Mutating an antibody Fv against UPF0250 protein BUCNMO_368

The starting design was an antibody Fv set against BUCNMO_368, a UPF0250 protein from Enterobacterales, with its heavy chain (HC) lying across the target's strands and an adjoining loop and its light chain (LC) touching a helix. All structures and effects described here were computed rather than measured, with each predicted complex judged at its binding interface.

Target sequence: MEKKLKSMLTFPCSFTYKIIGTANPELVDNIIKVIQLQIPGDYTPQIKSSNKGNYISISVTIHANNLFQIKNLYYELSKINMVKIIF

Starting Fv: VH: QVQLQESGPGLVKPSETLSLTCTVSGGSIDDYLWSWIRQPPGKGLEWIGYIFGEDVTSYNPSLRSRVTISVDTSKNQFSLKLSSVTAADTAVYYCARSSLEESPQNGDDAIWGQGTMVTVSS VL: DIQMTQSPSSLSASVGDRVTITCQASQDIGDHLNWYQQKPGKAPKLLIYDASNLQTGVPSRFSGSGSGTDFTFTISSLQPEDIATYYCQQDFMGLVTFGLGTKVDIK

Structure prediction before any mutation:
Amino acid sequence: MEKKLKSMLTFPCSFTYKIIGTANPELVDNIIKVIQLQIPGDYTPQIKSSNKGNYISISVTIHANNLFQIKNLYYELSKINMVKIIF
Amino acid sequence: QVQLQESGPGLVKPSETLSLTCTVSGGSIDDYLWSWIRQPPGKGLEWIGYIFGEDVTSYNPSLRSRVTISVDTSKNQFSLKLSSVTAADTAVYYCARSSLEESPQNGDDAIWGQGTMVTVSS
Amino acid sequence: DIQMTQSPSSLSASVGDRVTITCQASQDIGDHLNWYQQKPGKAPKLLIYDASNLQTGVPSRFSGSGSGTDFTFTISSLQPEDIATYYCQQDFMGLVTFGLGTKVDIK
């Protein structure tokens, strides 16, 4: 992952996380709070429910100045209990 | 009881596409993570990729350019296509189900198929 | 790519012995490490998830510990039915890598 990101990115850039998490009304808000703490901005996440509705897929795009921001935000997002997988 | 069964050709010619299907019985394909894993004879396990839903995929970077995993919800099946095969792709291929929940519940997490041998040979 | 270095590649021990297997990740993966058992001709079976949690139905003689880059799997008292190959497997950041495996035999 890390080596692939370095070879594909020129900073500053837009970077999109895709997140799978529990279908809980607060999940999107908690994701945005974590992002806002590190990279303040206006965010318009794209949300899709799973077929049985137990999970949601969230796509959110950030404006990153360096690879450290991308890696650190991935780590902080992974601490949210409702988050299952971050791509 | 949920069971997974791999099916497909046991012999594939070099340069062709390996195509396998995993049939899920005794349970729904929805809301689980579905994986393909392979094991060359006498060697270790290699993760190929997984799919969640119909379009959320992750693939092994070394295989990504040749791999497609897809779901057919109407048949309760998911599939693997691996293009441009060589002898190095000879392996037992497993399909597997994983729950997204951190704590194992009901004893049905990490369910694997029996595996199917695929040989790549002229 | 995260690489997993699993040691030893094989070992032999007597029934009742304590067996220890290690895995090292090439970067910090938190506790995102699992341990699998595979007997000949069978599919792998999950024993330990998230470094230290025992999967339902797995005997308590199996345990795991560690975080970050260094992880340990232990069989406290080796039994004849524990003859198998053991794999560590990381799943950090949506990718999966298996260690090369450790073959465990009885002396």
């Amino acid at each position: 992952m890390e080596k692939k990101l370095k070879s594909m990115l020129t900073f500053p850039c837009s970077f999109t996380y895709k997140i799978i998490g529990t279908a809980n009304p607060e999940l999107v808000d908690n994701i945005i709070k974590v992002i806002q703490l590190q990279i303040p901005g206006d965010y318009t996440p794209q949300i899709k429910s799973s077929n049985k509705g137990n999970y949601i897929s969230i796509s959110v795009t950030i404006h990153a100045n360096n690879l450290f921001q991308i890696k650190n935000l991935y780590y902080e997002l992974s601490k949210i209990n409702m988050v299952k997988i971050i791509f | 009881q949920v069971q997974l069964q791999e099916s497909g050709p046991g012999l594939v010619k070099p340069s062709e596409t390996l195509s396998l299907t995993c049939t899920v019985s005794g349970g729904s394909i929805d809301d689980y993570l579905w994986s393909w894993i392979r094991q060359p004879p006498g060697k270790g396990l290699e993760w190929i990729g997984y799919i969640f839903g119909e379009d959320v995929t992750s693939y092994n970077p070394s295989l990504r350019s040749r791999v497609t995993i897809s779901v057919d919800t109407s048949k309760n099946q998911f599939s693997l296509k691996l293009s441009s095969v060589t002898a190095a792709d000879t392996a037992v291929y497993y399909c597997a189900r994983s729950s997204l929940e951190e704590s194992p519940q009901n004893g049905d997490d990490a369910i694997w198929g029996q595996g199917t041998m695929v040989t790549v040979s002229s | 790519d995260i690489q997993m270095t699993q040691s030893p590649s094989s070992l032999s021990a007597s029934v009742g012995d304590r067996v220890t297997i290690t895995c090292q990740a090439s970067q910090d993966i938190g506790d995102h490490l699992n341990w699998y058992q595979q007997k000949p001709g069978k599919a792998p079976k999950l024993l330990i998830y998230d470094a230290s949690n025992l999967q339902t139905g797995v005997p308590s003689r199996f345990s795991g510990s560690g975080s970050g880059t260094d992880f340990t799997f232990t069989i406290s008292s080796l039994q004849p039915e524990d003859i198998a190959t053991y794999y560590c497997q990381q799943d950090f950041m949506g990718l999966v890598t298996f260690g090369l495996g450790t073959k465990v035999d009885i002396k």

Numbering runs sequentially along each chain. Binder residues carry HC or LC, and residues without a chain label belong to the target.

At the outset, HC Asp30 and HC Asp31 hydrogen-bonded to the loop running from Ser50 to Asn54. HC Phe52 rested on Ile20, Ser50 and Tyr55, while HC Leu100 lay against Tyr55, Lys84 and Ile85. HC Asp55 and HC Glu101 formed salt bridges with Lys48 and Lys84, respectively. On the helix, LC Phe92 and LC Met93 both leaned on Tyr74.

Round 1 tried LC G30R/M93Y, and the design was predicted to bind more tightly. LC Gly30 had made no steady contact, whereas the arginine reached along Tyr75 and Lys79 and hydrogen-bonded to Ser78, including its backbone. LC Tyr93 kept the methionine's packing and backbone hydrogen bond with Tyr74 and also touched Met1. Fuller coverage of the helix probably helped, though neither mutation can be credited separately. The pair became the baseline.

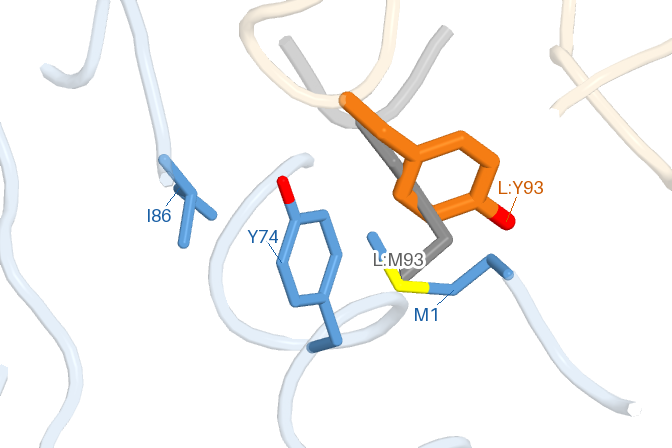
LC M93Y near target Met1, Tyr74 and Ile86, with the old side chain in gray, the new one in orange and target residues in blue. The close-ups each come from a single predicted structure, whose polar contacts are dashed; some don't hold up in repeat predictions, and the text doesn't count them.

With HC V56S in round 2, predicted affinity was higher. The valine had packed against Ile20 and Phe87. Serine gave up Ile20, stayed on Phe87 and hydrogen-bonded to Lys18, which also gained a salt bridge from HC Asp55. A small polar side chain seems to suit this spot beside a lysine, and it was carried forward.

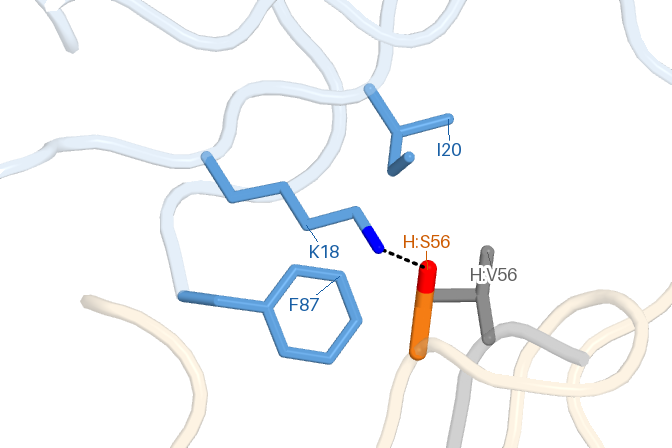
HC V56S with target Lys18, Ile20 and Phe87.

Round 3, HC E101D, left predicted binding about the same. The shorter acid kept the hydrogen bond to Tyr55 but lost its packing there and its salt bridge to Lys84. Neighboring HC Glu102 took over that bridge, which may explain the even result. The baseline kept its glutamate.

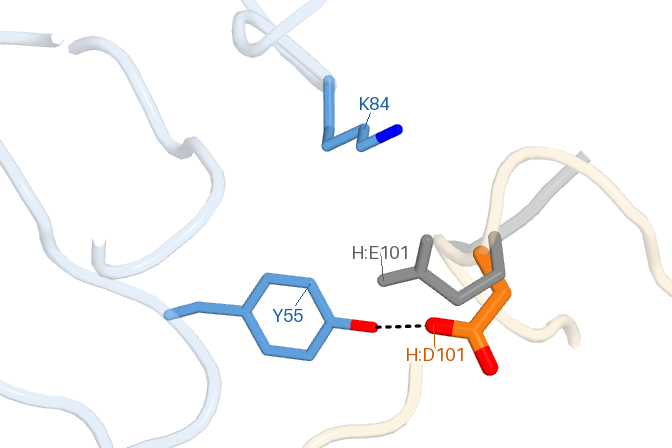
HC E101D with target Tyr55 and Lys84.

The modelled interface deteriorated with HC D31G in round 4. The aspartate had hydrogen-bonded to Ser50, Asn54 and the loop backbone while packing on Lys52 and Tyr55. Glycine only grazed Tyr55, and HC Glu101 lost its salt bridge as well. Removing the side chain apparently left the loop poorly held, and the mutation was dropped.

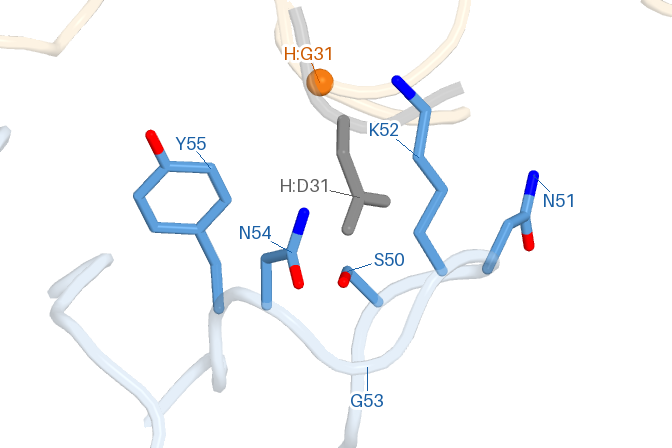
HC D31G beside the target stretch from Ser50 to Tyr55.

Round 5 combined HC L33F with LC Y93L, and predicted binding was far weaker. HC Phe33 touched Ile85 as the leucine had. LC Leu93, however, lost the tyrosine's packing on Tyr74 and Tyr75 and made a backbone-to-backbone hydrogen bond with Lys84 instead. The whole pose shifted, and HC Asp30 came away from the loop. Losing an aromatic contact on the helix could have contributed, but this round could not separate the mutations. Neither was kept.

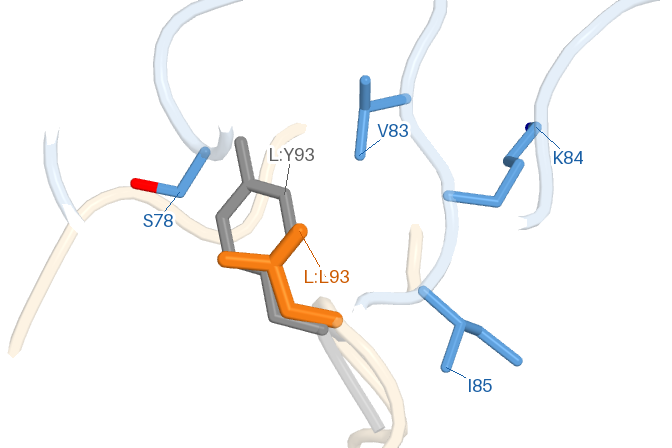
LC Y93L near target Ser78, Val83, Lys84 and Ile85, with the old binder laid onto the new pose.

HC L100M, in round 6, made little difference to predicted affinity. Methionine covered Tyr55, Lys84 and Ile85 just as leucine had, suggesting that either medium-sized nonpolar side chain can serve this patch. Leucine stayed.

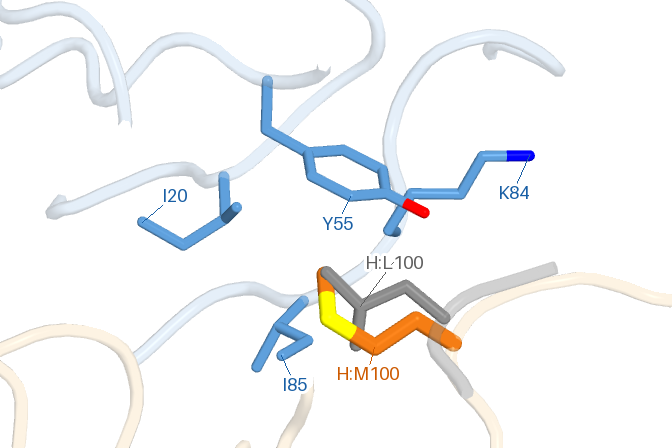
HC L100M with target Ile20, Tyr55, Lys84 and Ile85.

In round 7, HC D30T/F52T was predicted to bind much more weakly. HC Thr30 still touched Asn51 but lacked the aspartate's hydrogen bond to it and the contact with Lys52. HC Thr52 reached only Ile20, where the phenyl ring had also spanned Ser50 and Tyr55. The pose moved, and the salt bridge from HC Asp55 to Lys18 broke. Either the lost polar contact or the smaller packing surface might be responsible, and the pair was set aside.

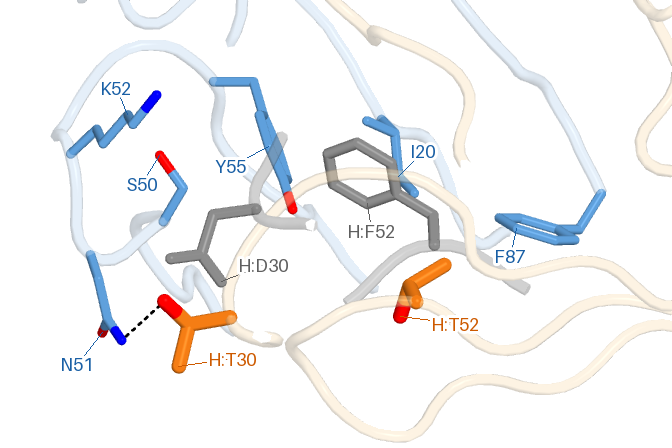
HC D30T/F52T with target Ile20, Ser50, Asn51, Lys52, Tyr55 and Phe87.

Round 8 tested HC S28Q, and predicted affinity was lower. The serine had only brushed Lys52, and glutamine found no steady partner, so the direct contacts explain little. Nearby, though, HC Asp30 and HC Asp31 both lost hydrogen bonds to Asn51, hinting at an indirect disturbance of their loop. Serine was retained.

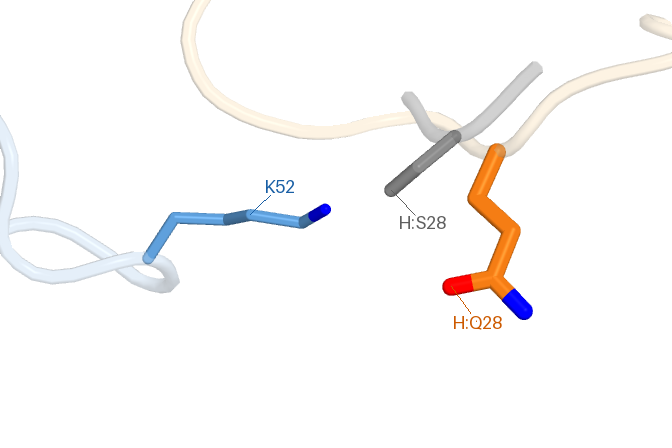
HC S28Q near target Lys52.

Round 9 brought in HC G53E, and the modelled interface improved. Where glycine had made no steady contact, glutamate packed on Ser50 and Asn51 and hydrogen-bonded to the Asn51 backbone. HC Phe52 also gained Phe87, and HC Asp55 added a backbone hydrogen bond to Lys18. There was a trade, since HC Asp31 gave up its hydrogen bonds to Ser50 and to the backbone of Asn51 and Lys52. A carboxylate is a good acceptor for backbone NH groups, which may be why it suited this loop. HC Glu53 joined the baseline.

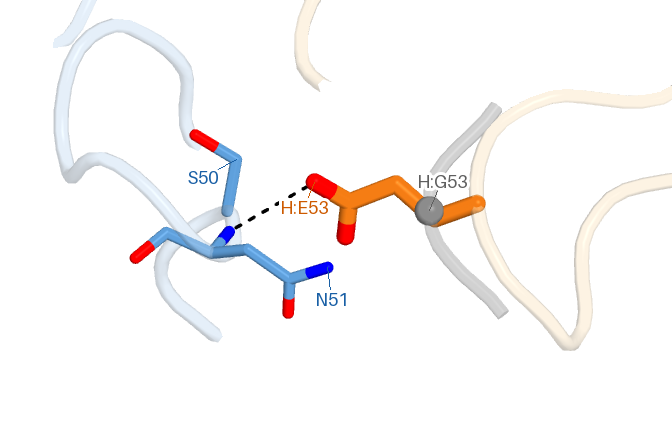
HC G53E with target Ser50 and Asn51.

For HC T57I with LC D28S in round 10, predicted binding was essentially unchanged. HC Ile57 skimmed Phe87 as lightly as the threonine had. LC Ser28 lost the aspartate's hydrogen bond and most of its contact with Tyr75. Elsewhere, HC Leu33 gained Phe87 and HC Ser56 lost its hydrogen bond to Lys18. These changes were either minor or offsetting, and the baseline stood.

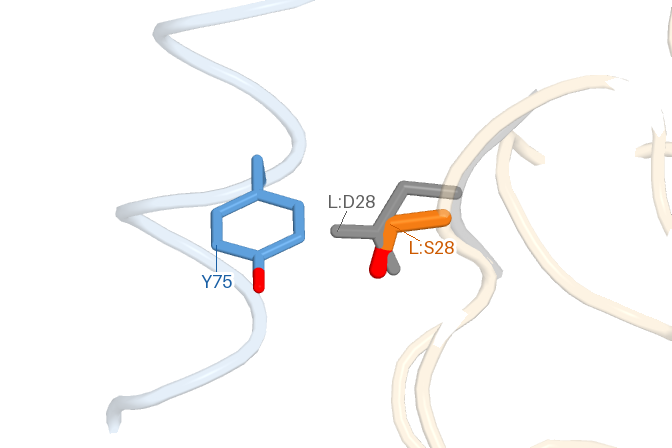
LC D28S beside target Tyr75.

Round 11 paired HC F52M/S56F, and the modelled interface deteriorated sharply. HC Met52 held Ile20 and Tyr55 but lost Ser50 and Phe87. HC Phe56 packed on Ile20, Ser57 and Phe87 at the cost of the serine's hydrogen bond to Lys18, and HC Asp55 lost its backbone bond to that lysine too. Moving the ring to a new position did not seem to replace the original arrangement, although the blame cannot be divided. Both were discarded.

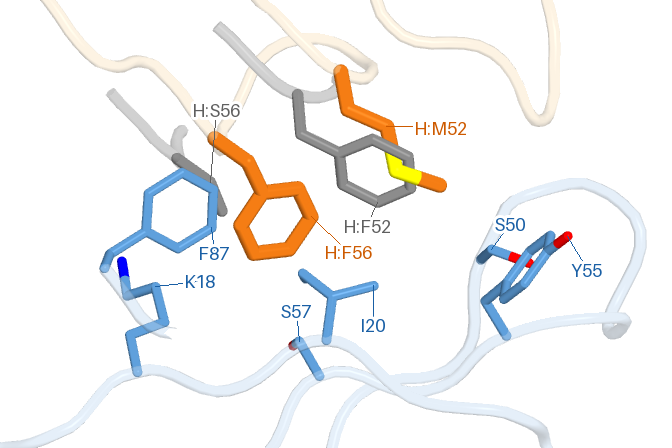
HC F52M/S56F with target Lys18, Ile20, Ser50, Tyr55, Ser57 and Phe87.

With HC S56R in round 12, the design was predicted to bind more weakly. Arginine kept the Phe87 contact and found hydrogen bonds to Ser57 and Ser59, but it put a positive charge beside Lys18, where serine had accepted a hydrogen bond. The backbone bond from HC Asp55 to Lys18 disappeared again. Repulsion and bulk plausibly outweighed the new bonds, so serine remained.

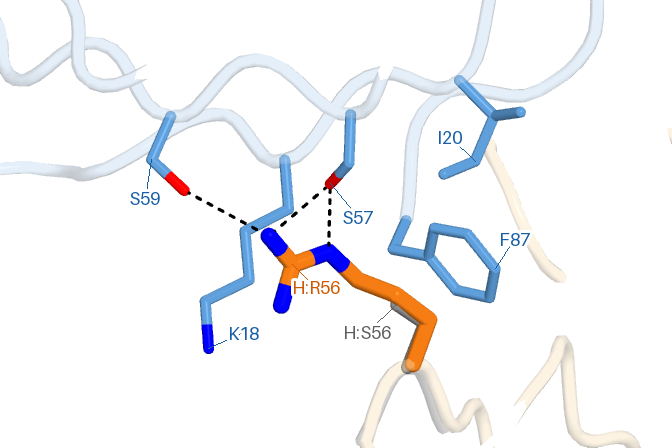
HC S56R with target Lys18, Ile20, Ser57, Ser59 and Phe87.

Predicted affinity held level with HC D30E in round 13. Glutamate reproduced the hydrogen bond to Asn51 and the packing on Asn51 and Lys52, so the length of the acid appeared to matter little here. It was not adopted.

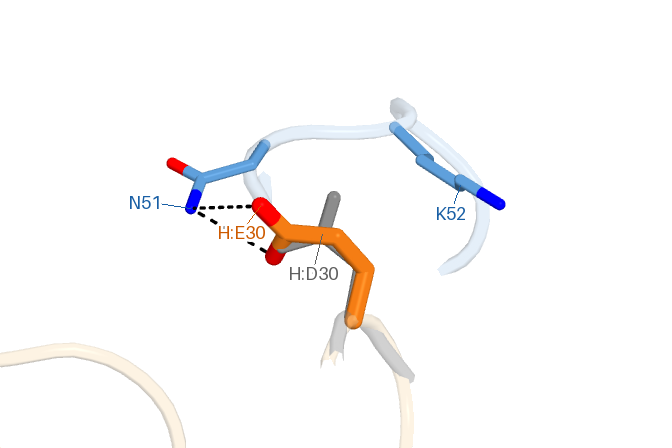
HC D30E with target Asn51 and Lys52.

Round 14 tried HC T57Q, with no real change in the modelled interface. Like threonine, glutamine made only glancing contact with Phe87, as might be expected at the rim of the site. The baseline was left alone.

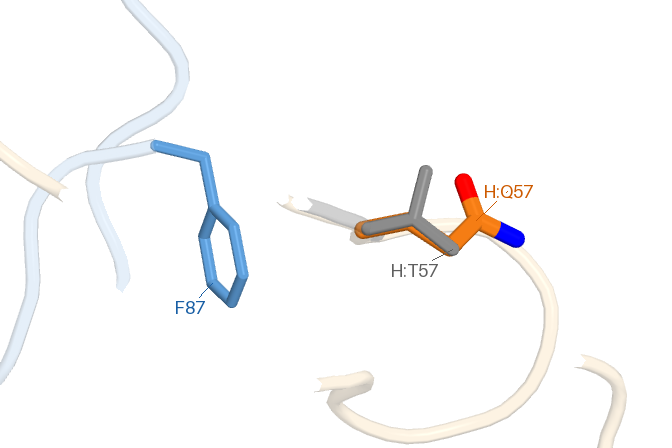
HC T57Q near target Phe87.

In round 15, HC E53Y gave a much lower predicted affinity. Tyrosine still packed on Asn51 and hydrogen-bonded to it, but the glutamate's bond to the Asn51 backbone and its Ser50 contact were gone. HC Asp55 also lost its backbone bond to Lys18. A bulky, neutral ring probably fits this loop less well than a flexible acid, though the contacts only partly explain so large a drop. Glutamate stayed.

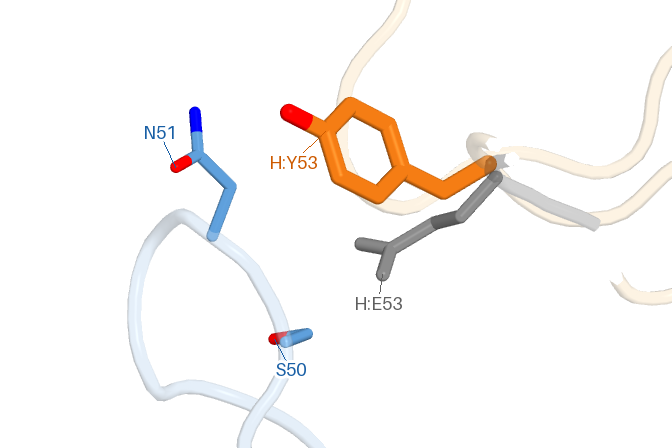
HC E53Y with target Ser50 and Asn51.

Round 16 repeated HC E101D on the newer baseline, and predicted binding was again about the same. This time the aspartate itself preserved both the Tyr55 hydrogen bond and the Lys84 salt bridge. Either acid seemed adequate, and no change was made.

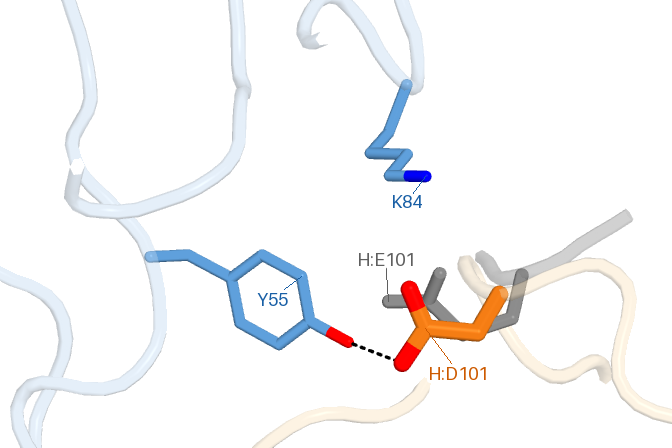
HC E101D on the newer baseline, with target Tyr55 and Lys84.

HC L100D followed in round 17, and predicted binding was weaker. Aspartate formed a salt bridge with Lys84 but gave up the leucine's packing on Tyr55, Lys84 and Ile85, and HC Glu101 lost its hydrogen bond to Tyr55. Together with the methionine result, this suggests that nonpolar cover is worth more here than another charge pair. Leucine was kept.

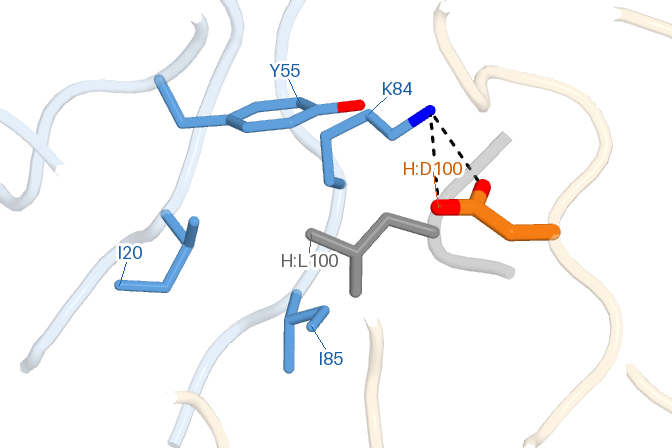
HC L100D with target Ile20, Tyr55, Lys84 and Ile85.

Round 18 tested HC L33F alone, and the modelled interface deteriorated. Phenylalanine touched Ile85 just as leucine did, and HC Leu100 even gained Ile20, so the contacts do not account for the loss. The ring may simply be too large. The drop was milder than in round 5, hinting that LC Y93L had added to the damage there, although the baselines differed. The mutation was not kept.

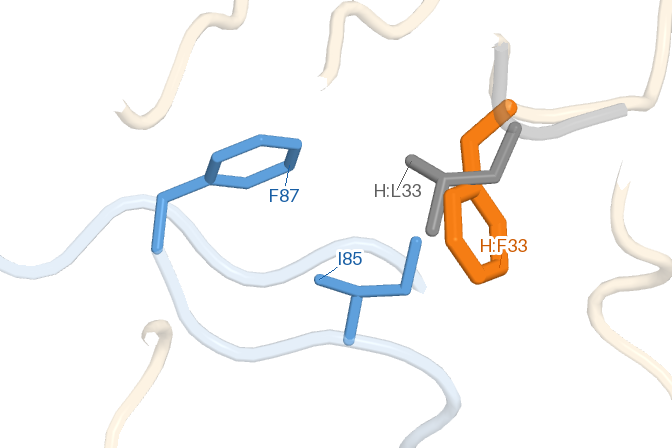
HC L33F with target Ile85 and Phe87.

The best design overall was the baseline from round 9, carrying HC G53E/V56S and LC G30R/M93Y. It was predicted to bind far more tightly than the starting Fv, and its interface was modelled with confidence.

Final Fv: VH: QVQLQESGPGLVKPSETLSLTCTVSGGSIDDYLWSWIRQPPGKGLEWIGYIFEEDSTSYNPSLRSRVTISVDTSKNQFSLKLSSVTAADTAVYYCARSSLEESPQNGDDAIWGQGTMVTVSS VL: DIQMTQSPSSLSASVGDRVTITCQASQDIRDHLNWYQQKPGKAPKLLIYDASNLQTGVPSRFSGSGSGTDFTFTISSLQPEDIATYYCQQDFYGLVTFGLGTKVDIK

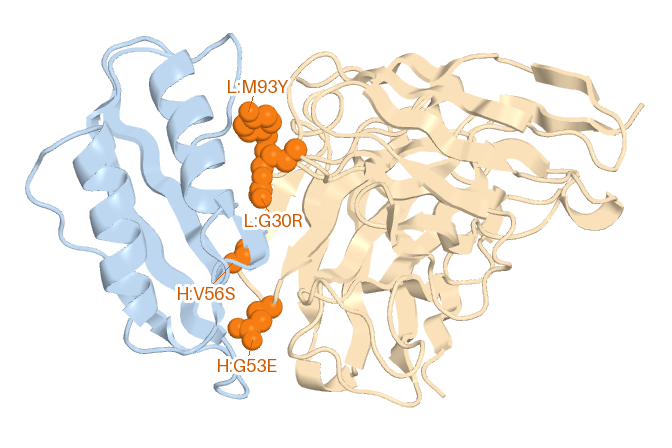
The whole final complex, with the target in pale blue, the binder in pale orange and the side chains that differ from the start as orange spheres.

For this target, the predictions favor a nonpolar center flanked by acidic and polar groups. Over Ile20, Tyr55, Ile85 and Phe87, they favor leucine at HC 33, leucine or methionine at HC 100, and keeping HC Phe52, though that ring was only ever replaced alongside another mutation. For the loop from Ser50 to Asn54, they favor acids at HC 30, 31 and 53. The strand lysines are met by HC Asp55 at Lys18 and Lys48, a small polar HC Ser56 at Lys18, and either acid at HC 101 for Lys84. On the helix, LC Arg30 and LC Tyr93 are favored as a pair, covering Tyr74, Tyr75, Ser78 and Lys79 along with LC Phe92. HC 57 appears tolerant. The models argue against a positive charge beside Lys18, an acid at HC 100, aromatic rings at HC 33 or 53, stripping the side chain from HC 31, and lengthening HC Ser28 to glutamine.